An arginine stands out from a helix of the target, a bacterial DUF4242 domain-containing protein, with small and nonpolar residues beside it and glutamates farther along. This helical face is the site for a series of nanobody variants. Every structure and binding effect described here is computed, and none is measured.

Target sequence: MSYFVVQRDLPGITPDQLTGAGLRAKTCAAEMSQEGQPLRWLRSYFLPEKEQTHCYFEGPNIEAVKELNQRAQIPFSSIFEVQELTPEVV

Starting nanobody: EVQLVESGGGLVQPGGSLTLSCAASGSTSSIDPMAWYRQAPGKKRELVAGISSFGITVYMDSVKGRFTISRDNAKNSVYLQMNSLRAEDTAVYYCAAVDSEGVWTFYWGQGTLVTVSS

Backbone model:
Amino acid sequence: MSYFVVQRDLPGITPDQLTGAGLRAKTCAAEMSQEGQPLRWLRSYFLPEKEQTHCYFEGPNIEAVKELNQRAQIPFSSIFEVQELTPEVV
Amino acid sequence: EVQLVESGGGLVQPGGSLTLSCAASGSTSSIDPMAWYRQAPGKKRELVAGISSFGITVYMDSVKGRFTISRDNAKNSVYLQMNSLRAEDTAVYYCAAVDSEGVWTFYWGQGTLVTVSS
Repeated sequence: MSYFVVQRDLPGITPDQLTGAGLRAKTCAAEMSQEGQPLRWLRSYFLPEKEQTHCYFEGPNIEAVKELNQRAQIPFSSIFEVQELTPEVV
Repeated sequence: EVQLVESGGGLVQPGGSLTLSCAASGSTSSIDPMAWYRQAPGKKRELVAGISSFGITVYMDSVKGRFTISRDNAKNSVYLQMNSLRAEDTAVYYCAAVDSEGVWTFYWGQGTLVTVSS
């Protein structure tokens, strides 16, 4: 299992649209997990000045994260594998 | 455009049960998922349960095993069976739906009050 960041340019997106996208992502991740591709939406940050989201997932590989976004029909500009650093491990 | 109408709220004793219902009308052909949210006084609205058009469910931890969400796709309706109710379940419950073909337009209704009290 690895960690990934999904970056999205969402010009003009509203709080209700962000909530709707989040609910889509949550249910699609649950569907994929039942299908044997364990995905978890960990958190997202909305950057209001840039009108972007940075969404963090735990999953088996980048292809699973890409499939989640395709299934949920949520636009993204990039997906990168990342390493988690927390105060507990440094 | 989609309209959501909730029903089934009321006053119930701790340990009791209620079933909430929500019917969607209007341009409903692409609604996925549907969900129940709740908001207690002085608290933020929180997701209680969600259900996809394929029947996949998600629940908040505090209601797992007590609440069951179900869906009738032919009627564009969603239900929340609430069992073993507790005082902390007291809130206004809102039905919600997402239009998957638009720009994830989020719809929610006016809410139905659930009061759990002795």

Numbering runs sequentially along each chain and follows no antibody scheme, and the arginine is target R24. The nanobody's CDR1 loop lies over it, with CDR2 toward target E31 and CDR3 toward target G20. Each variant mutates the working design, meaning the best nanobody so far, and is compared with it.

In CDR1, D32 makes a salt bridge and a backbone hydrogen bond with target R24. What does D32→L do?

Result: The mutation is predicted to be strongly deleterious, and the nanobody can no longer be placed reliably on the target. Leucine has roughly the shape of aspartate but no charge, so losing the ion pair is the likely cause. D32 stays.

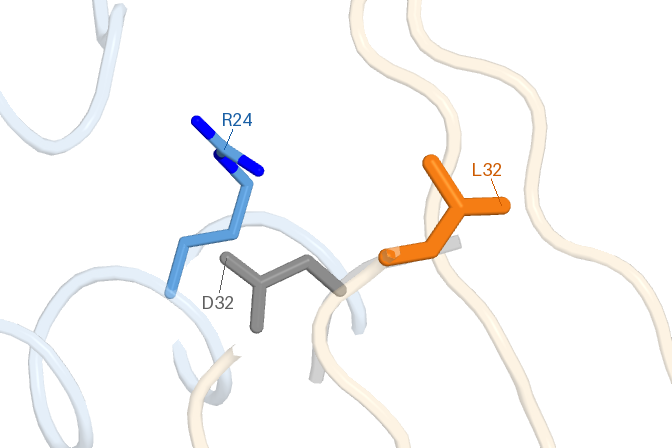
D32→L beside target R24, with the old side chain in gray, the new one in orange and the target in blue. In every panel, a dashed line is a polar contact in that particular model; some don't hold up in repeat predictions, and the text doesn't count them.

I56 in CDR2 rests against target A30 and E31. How does I56→V fare?

Result: It is predicted to be beneficial, and V56 enters the working design. Valine keeps both contacts and adds target Q34, while binder V58 leaves target K26. The shorter side chain may let the loop settle differently against the helix.

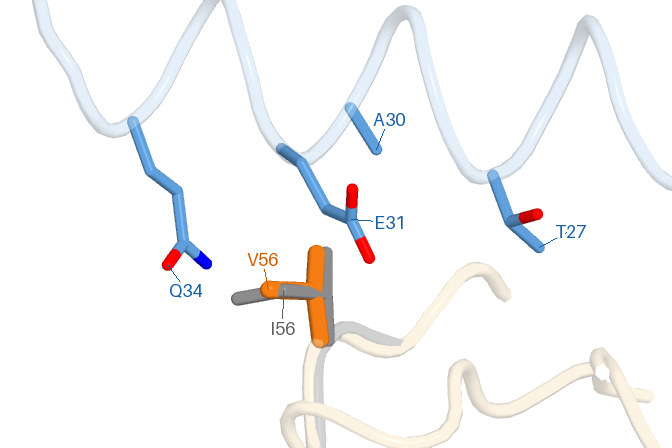
I56→V with target T27, A30, E31 and Q34.

What follows from P33→Y, at a CDR1 proline nestled among target L23, R24 and T27?

Result: A strongly deleterious effect is predicted, with no dependable binding arrangement. The large phenol ring probably cannot fit where the compact proline meets the helix, and P33 is retained.

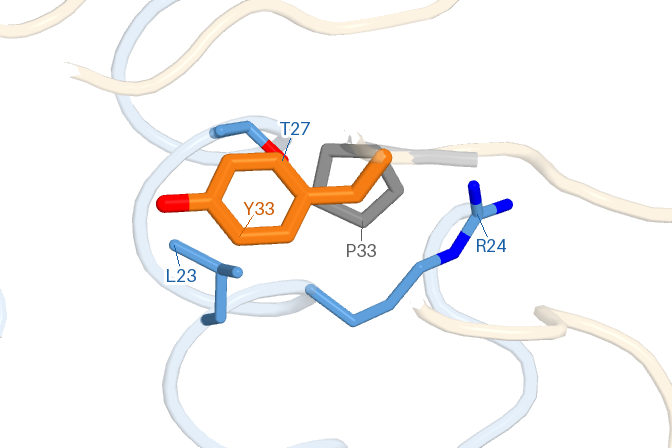
P33→Y laid onto the earlier design's pose, with target L23, R24 and T27.

V98 in CDR3 lies against target G20 and L23. What happens with V98→Y?

Result: The change is predicted to be neutral, so V98 remains. Tyrosine touches target G20, A21 and R24 but leaves L23. Among other shifts, binder W104 loses target G20 and A21, which suggests that the new ring largely takes over surface its neighbour already covers.

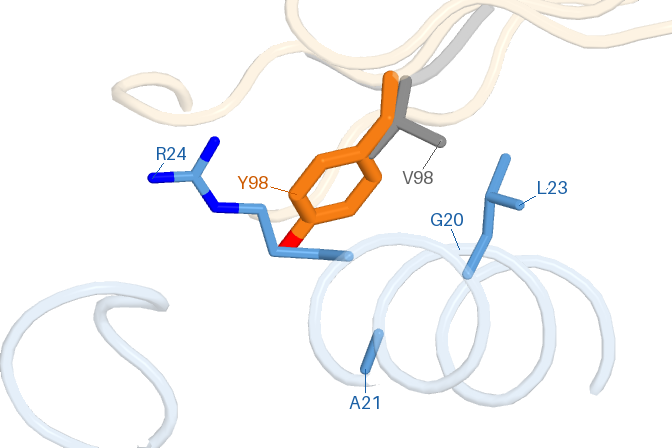
V98→Y with target G20, A21, L23 and R24.

Binder P33 touches target L23, R24 and T27, while F106 in CDR3 covers target D16, T19 and G20. How do P33→L and F106→L fare together?

Result: The pair is predicted to be deleterious and is set aside. L33 keeps the proline's partners, and L106 loses target G20. Although packing is added elsewhere, the hydrogen bonds from binder D32 to target R24 and from binder S52 to target E31 disappear. Proline may help shape CDR1, but neither mutation can be blamed alone.

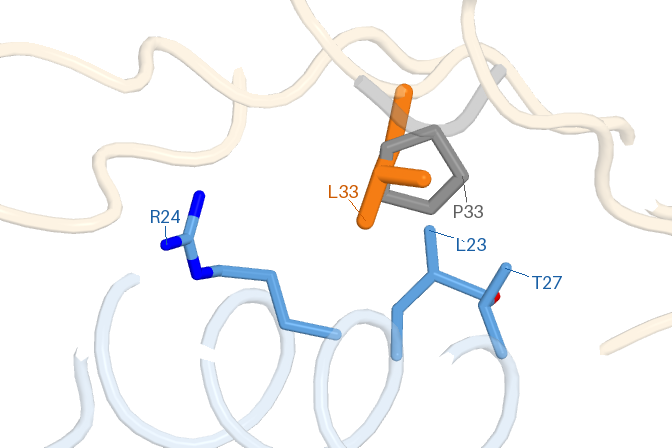
P33→L with target L23, R24 and T27.

F54 in CDR2 only grazes target E31. What is the effect of F54→R?

Result: This mutation is predicted to be beneficial and is carried forward. R54 forms a salt bridge with target E35, though it also approaches the positive charge of target R71. A flexible side chain may suit this polar edge better than an aromatic ring, so the gain need not come from charge.

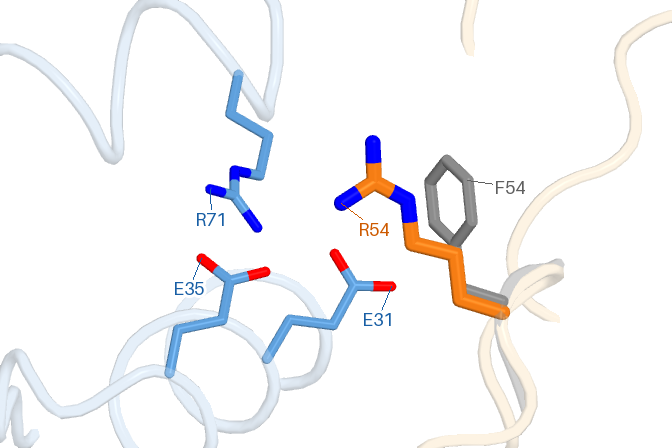
F54→R with target E31, E35 and R71.

How does the design respond to V103→S, where the CDR3 valine makes only glancing contact with target Q17?

Result: The predicted effect is neutral, and V103 stays. The serine variant makes a backbone hydrogen bond to target Q17, a contact that may depend little on the side chain at this position.

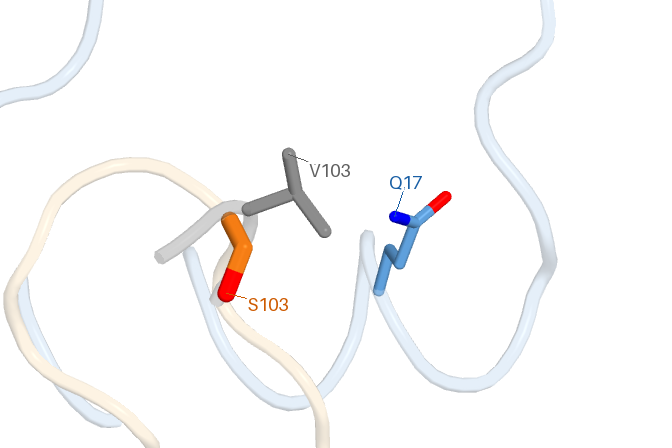
V103→S beside target Q17.

W104 in CDR3 spreads across target L10, I13, G20, A21, Q73, I74 and P75, and hydrogen-bonds to the Q73 backbone. What does W104→Y do?

Result: It is predicted to be neutral and is not adopted. Tyrosine keeps target A21, Q73, I74 and P75, and hydrogen-bonds to the backbone at both Q73 and I74. The added polar contact may offset the lost packing, or a single ring may be enough here.

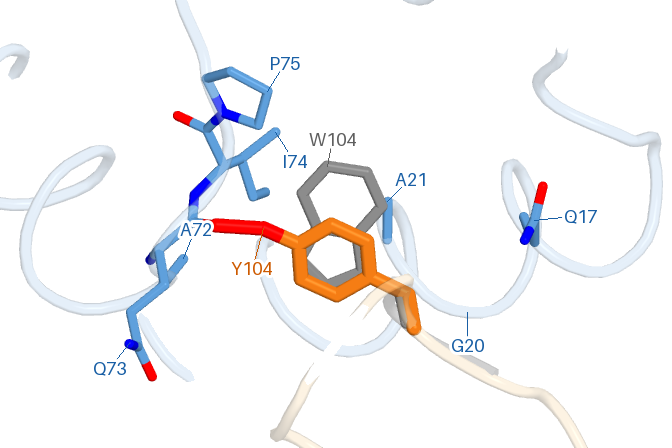
W104→Y with target G20, A21, Q73, I74 and P75.

S52 in CDR2 lies against target E31 and forms a hydrogen bond with it. How does S52→H compare?

Result: Histidine is predicted to be deleterious, so S52 is kept. H52 touches target T27 and E31 but lacks the hydrogen bond. Among other shifts, binder V58 gains contact with target T27, and binder R54 loses its salt bridge to target E35. The ring probably takes more room than this spot offers and nudges CDR2 out of position.

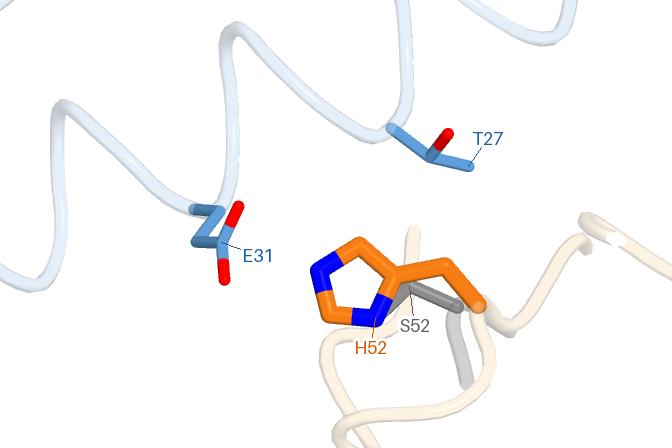
S52→H with target T27 and E31.

S100 in CDR3 leans on target R24. What comes of S100→Y?

Result: A neutral outcome is predicted, leaving S100 in place. Tyrosine keeps target R24 and also reaches Q73, but extra contact with these polar residues seems to be worth little.

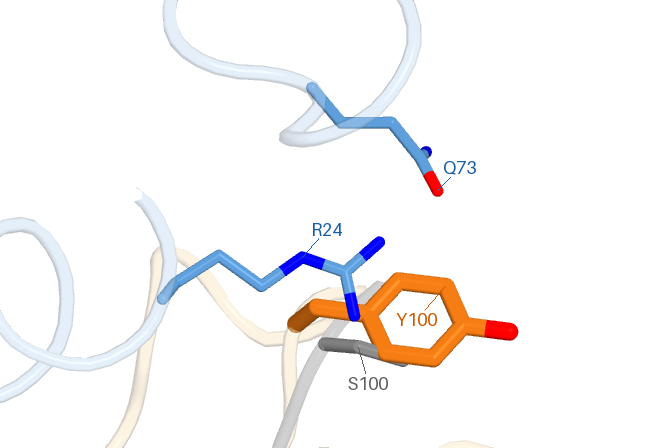
S100→Y with target R24 and Q73.

Binder V98 meets target G20 and L23, and binder F106 meets target D16, T19 and G20. What if V98→T is combined with F106→D?

Result: The combination is predicted to be strongly deleterious and is dropped. No trustworthy model of the complex emerges. Both mutations make a nonpolar surface more polar, and the aspartate could repel target D16, but their effects cannot be separated.

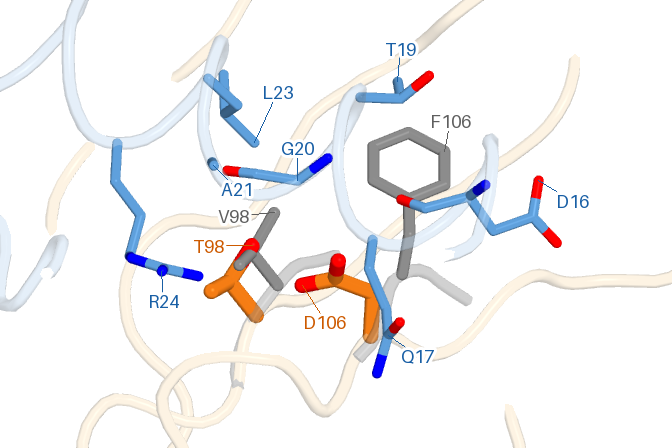
V98→T and F106→D with target D16, T19, G20 and L23.

Binder F106 still covers target D16, T19 and G20. How does F106→V fare on its own?

Result: Valine is predicted to be beneficial and joins the working design. It only brushes the same residues, while binder framework residue W108 gains a hydrogen bond to target D16. A smaller, branched side chain may sit more easily against the helix, though the contacts do not fully explain the gain.

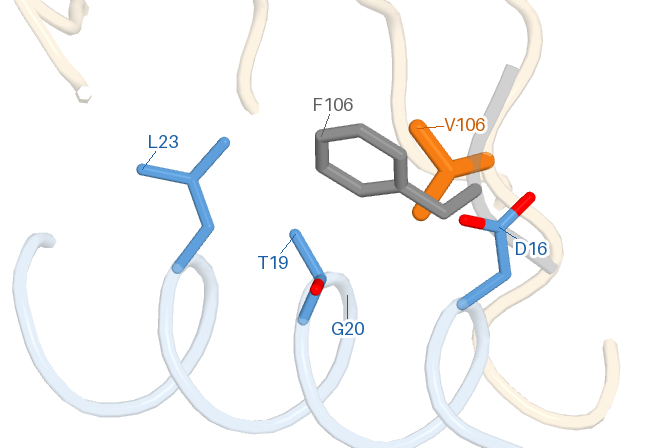
F106→V with target D16, T19, G20 and L23.

Binder S52 hydrogen-bonds to target E31, and binder V56 touches target A30, E31 and Q34. What do S52→R and V56→R do together?

Result: They are predicted to be strongly deleterious, and neither is kept. R52 forms a salt bridge with target E31, and R56 hydrogen-bonds to target Q34. However, R52 also lies near target R24, which loses its salt bridge to binder D32. Crowding and repulsion plausibly outweigh the new bonds.

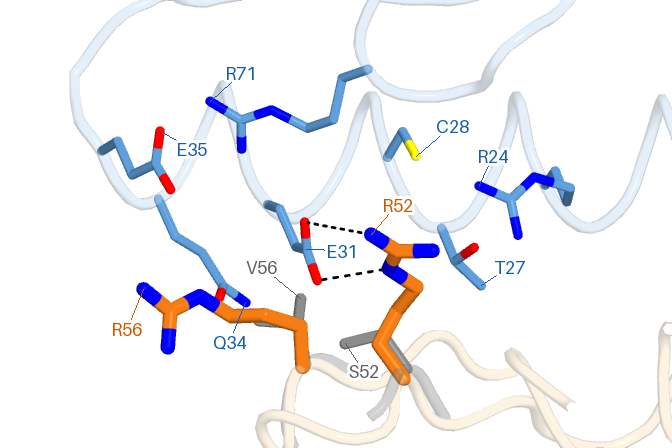
S52→R and V56→R with target R24, T27, E31 and Q34.

A35 in CDR1 sits against target L23. What happens with A35→D?

Result: The prediction is strongly deleterious, so A35 stays. Aspartate hardly reaches target L23, which binder Y37 now touches, and binder P33 loses target R24. The likely cost is burying a charge beside a hydrophobic side chain.

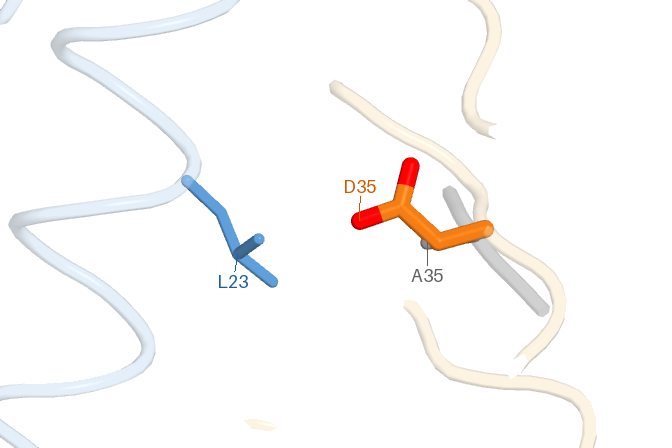
A35→D beside target L23.

Binder V103 now has a backbone hydrogen bond to target Q17. Binder W104 contacts target I13, G20, A21, I74 and P75 and bonds to the Q73 backbone. What is the effect of V103→T with W104→F?

Result: Together they are predicted to be beneficial, and both are carried forward. T103 keeps the backbone bond. F104 gives up the bond to target Q73 and lies on target G20, A21, R24 and I74. The smaller ring may fit the helix more snugly, but neither mutation is tested alone.

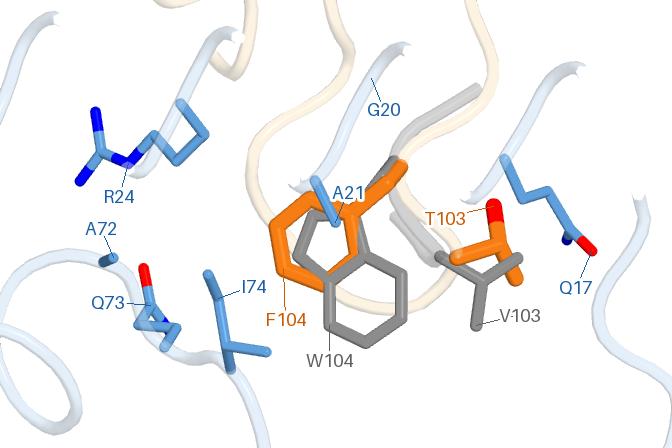
V103→T and W104→F with target Q17, G20, A21, R24 and I74.

Binder R54 touches target E31 and pairs with target E35, close to target R71. What does R54→K change?

Result: The swap is predicted to be neutral, and R54 remains. Lysine reproduces the same contacts, as might be expected of another long, positive side chain.

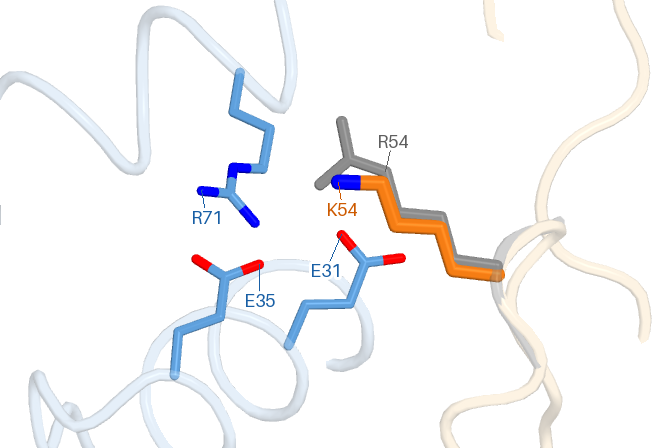
R54→K with target E31, E35 and R71.

Binder V106 now rests on target D16. How does V106→I compare?

Result: Isoleucine is predicted to be neutral and is not taken up. It adds contact with target G20, while binder W108 loses its hydrogen bond to target D16. These changes may cancel, or both may be minor.

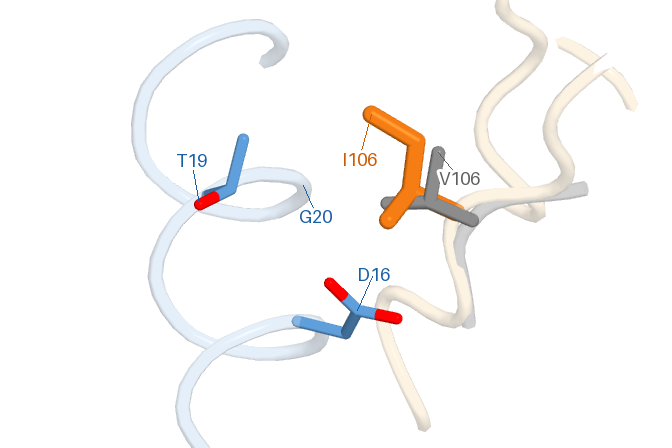
V106→I with target D16, T19 and G20.

What about R54→L, replacing the arginine that lies on target E31 and bridges to target E35?

Result: A neutral effect is predicted, and the working design keeps R54. Leucine still touches target E31 but has neither the salt bridge nor a like charge near target R71, and binder A35 loses target L23. Positive charge here therefore seems to bring little net benefit.

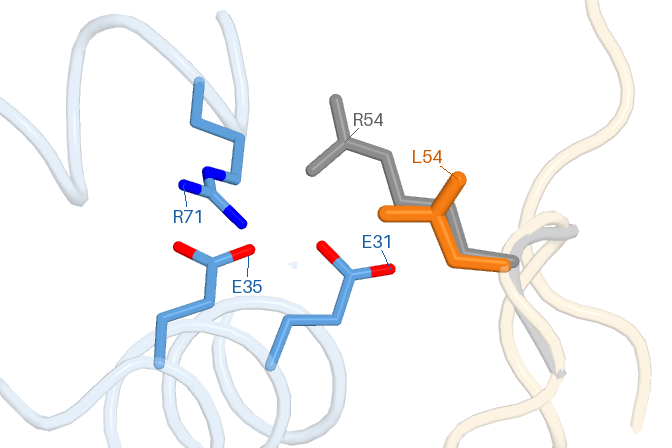
R54→L with target E31, E35 and R71.

Binder P33 sits among target L23, R24 and T27, and binder F104 lies on target G20, A21, R24 and I74. What follows from P33→I with F104→W?

Result: This variant is predicted to be strongly deleterious and is discarded. I33 keeps the proline's partners and W104 covers more surface, but binder A35 loses target L23 and binder S52 loses its hydrogen bond to target E31. A bulkier residue in place of proline may displace its neighbours, although the two mutations are not separated.

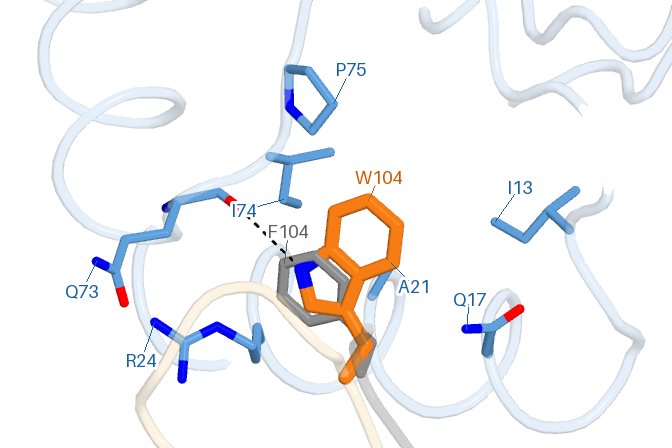
F104→W with target I13, Q17, A21, R24, I74 and P75.

The best design overall carries I56→V, F54→R, F106→V, V103→T and W104→F. It is predicted to bind far better than the start, and its interface is modelled with confidence.

Final nanobody: EVQLVESGGGLVQPGGSLTLSCAASGSTSSIDPMAWYRQAPGKKRELVAGISSRGVTVYMDSVKGRFTISRDNAKNSVYLQMNSLRAEDTAVYYCAAVDSEGTFTVYWGQGTLVTVSS

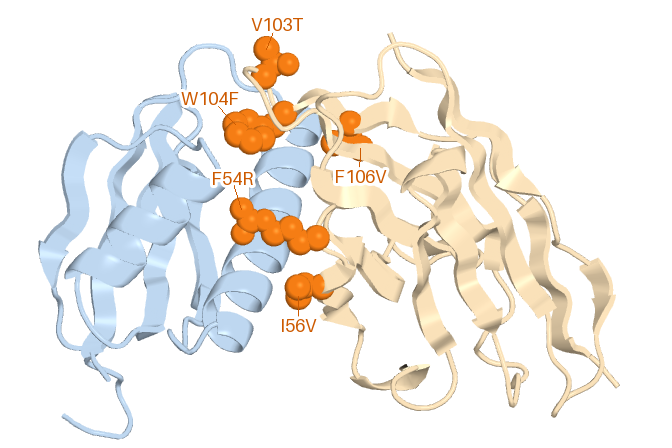
The whole final complex, with the target in pale blue, the binder in pale orange and the side chains that differ from the start as orange spheres.

The predictions favor a compact centre on the binder: acidic D32 to pair with target R24, P33 and a small nonpolar A35 against target L23, and a small hydrogen-bonding S52 facing target E31. Around it, they favor valine at binder position 56, an aromatic ring at 104 between the target's helix and I74, and valine or isoleucine at 106. Binder position 54 accepts arginine, lysine or leucine, and positions 98, 100 and 103 tolerate the single changes tried.

The predictions argue against removing the charge of binder D32, putting bulk at binder positions 33 or 52, and placing an acid against target L23 or, less certainly, near target D16. On this helix, a close fit appears to matter more than larger side chains with additional contacts.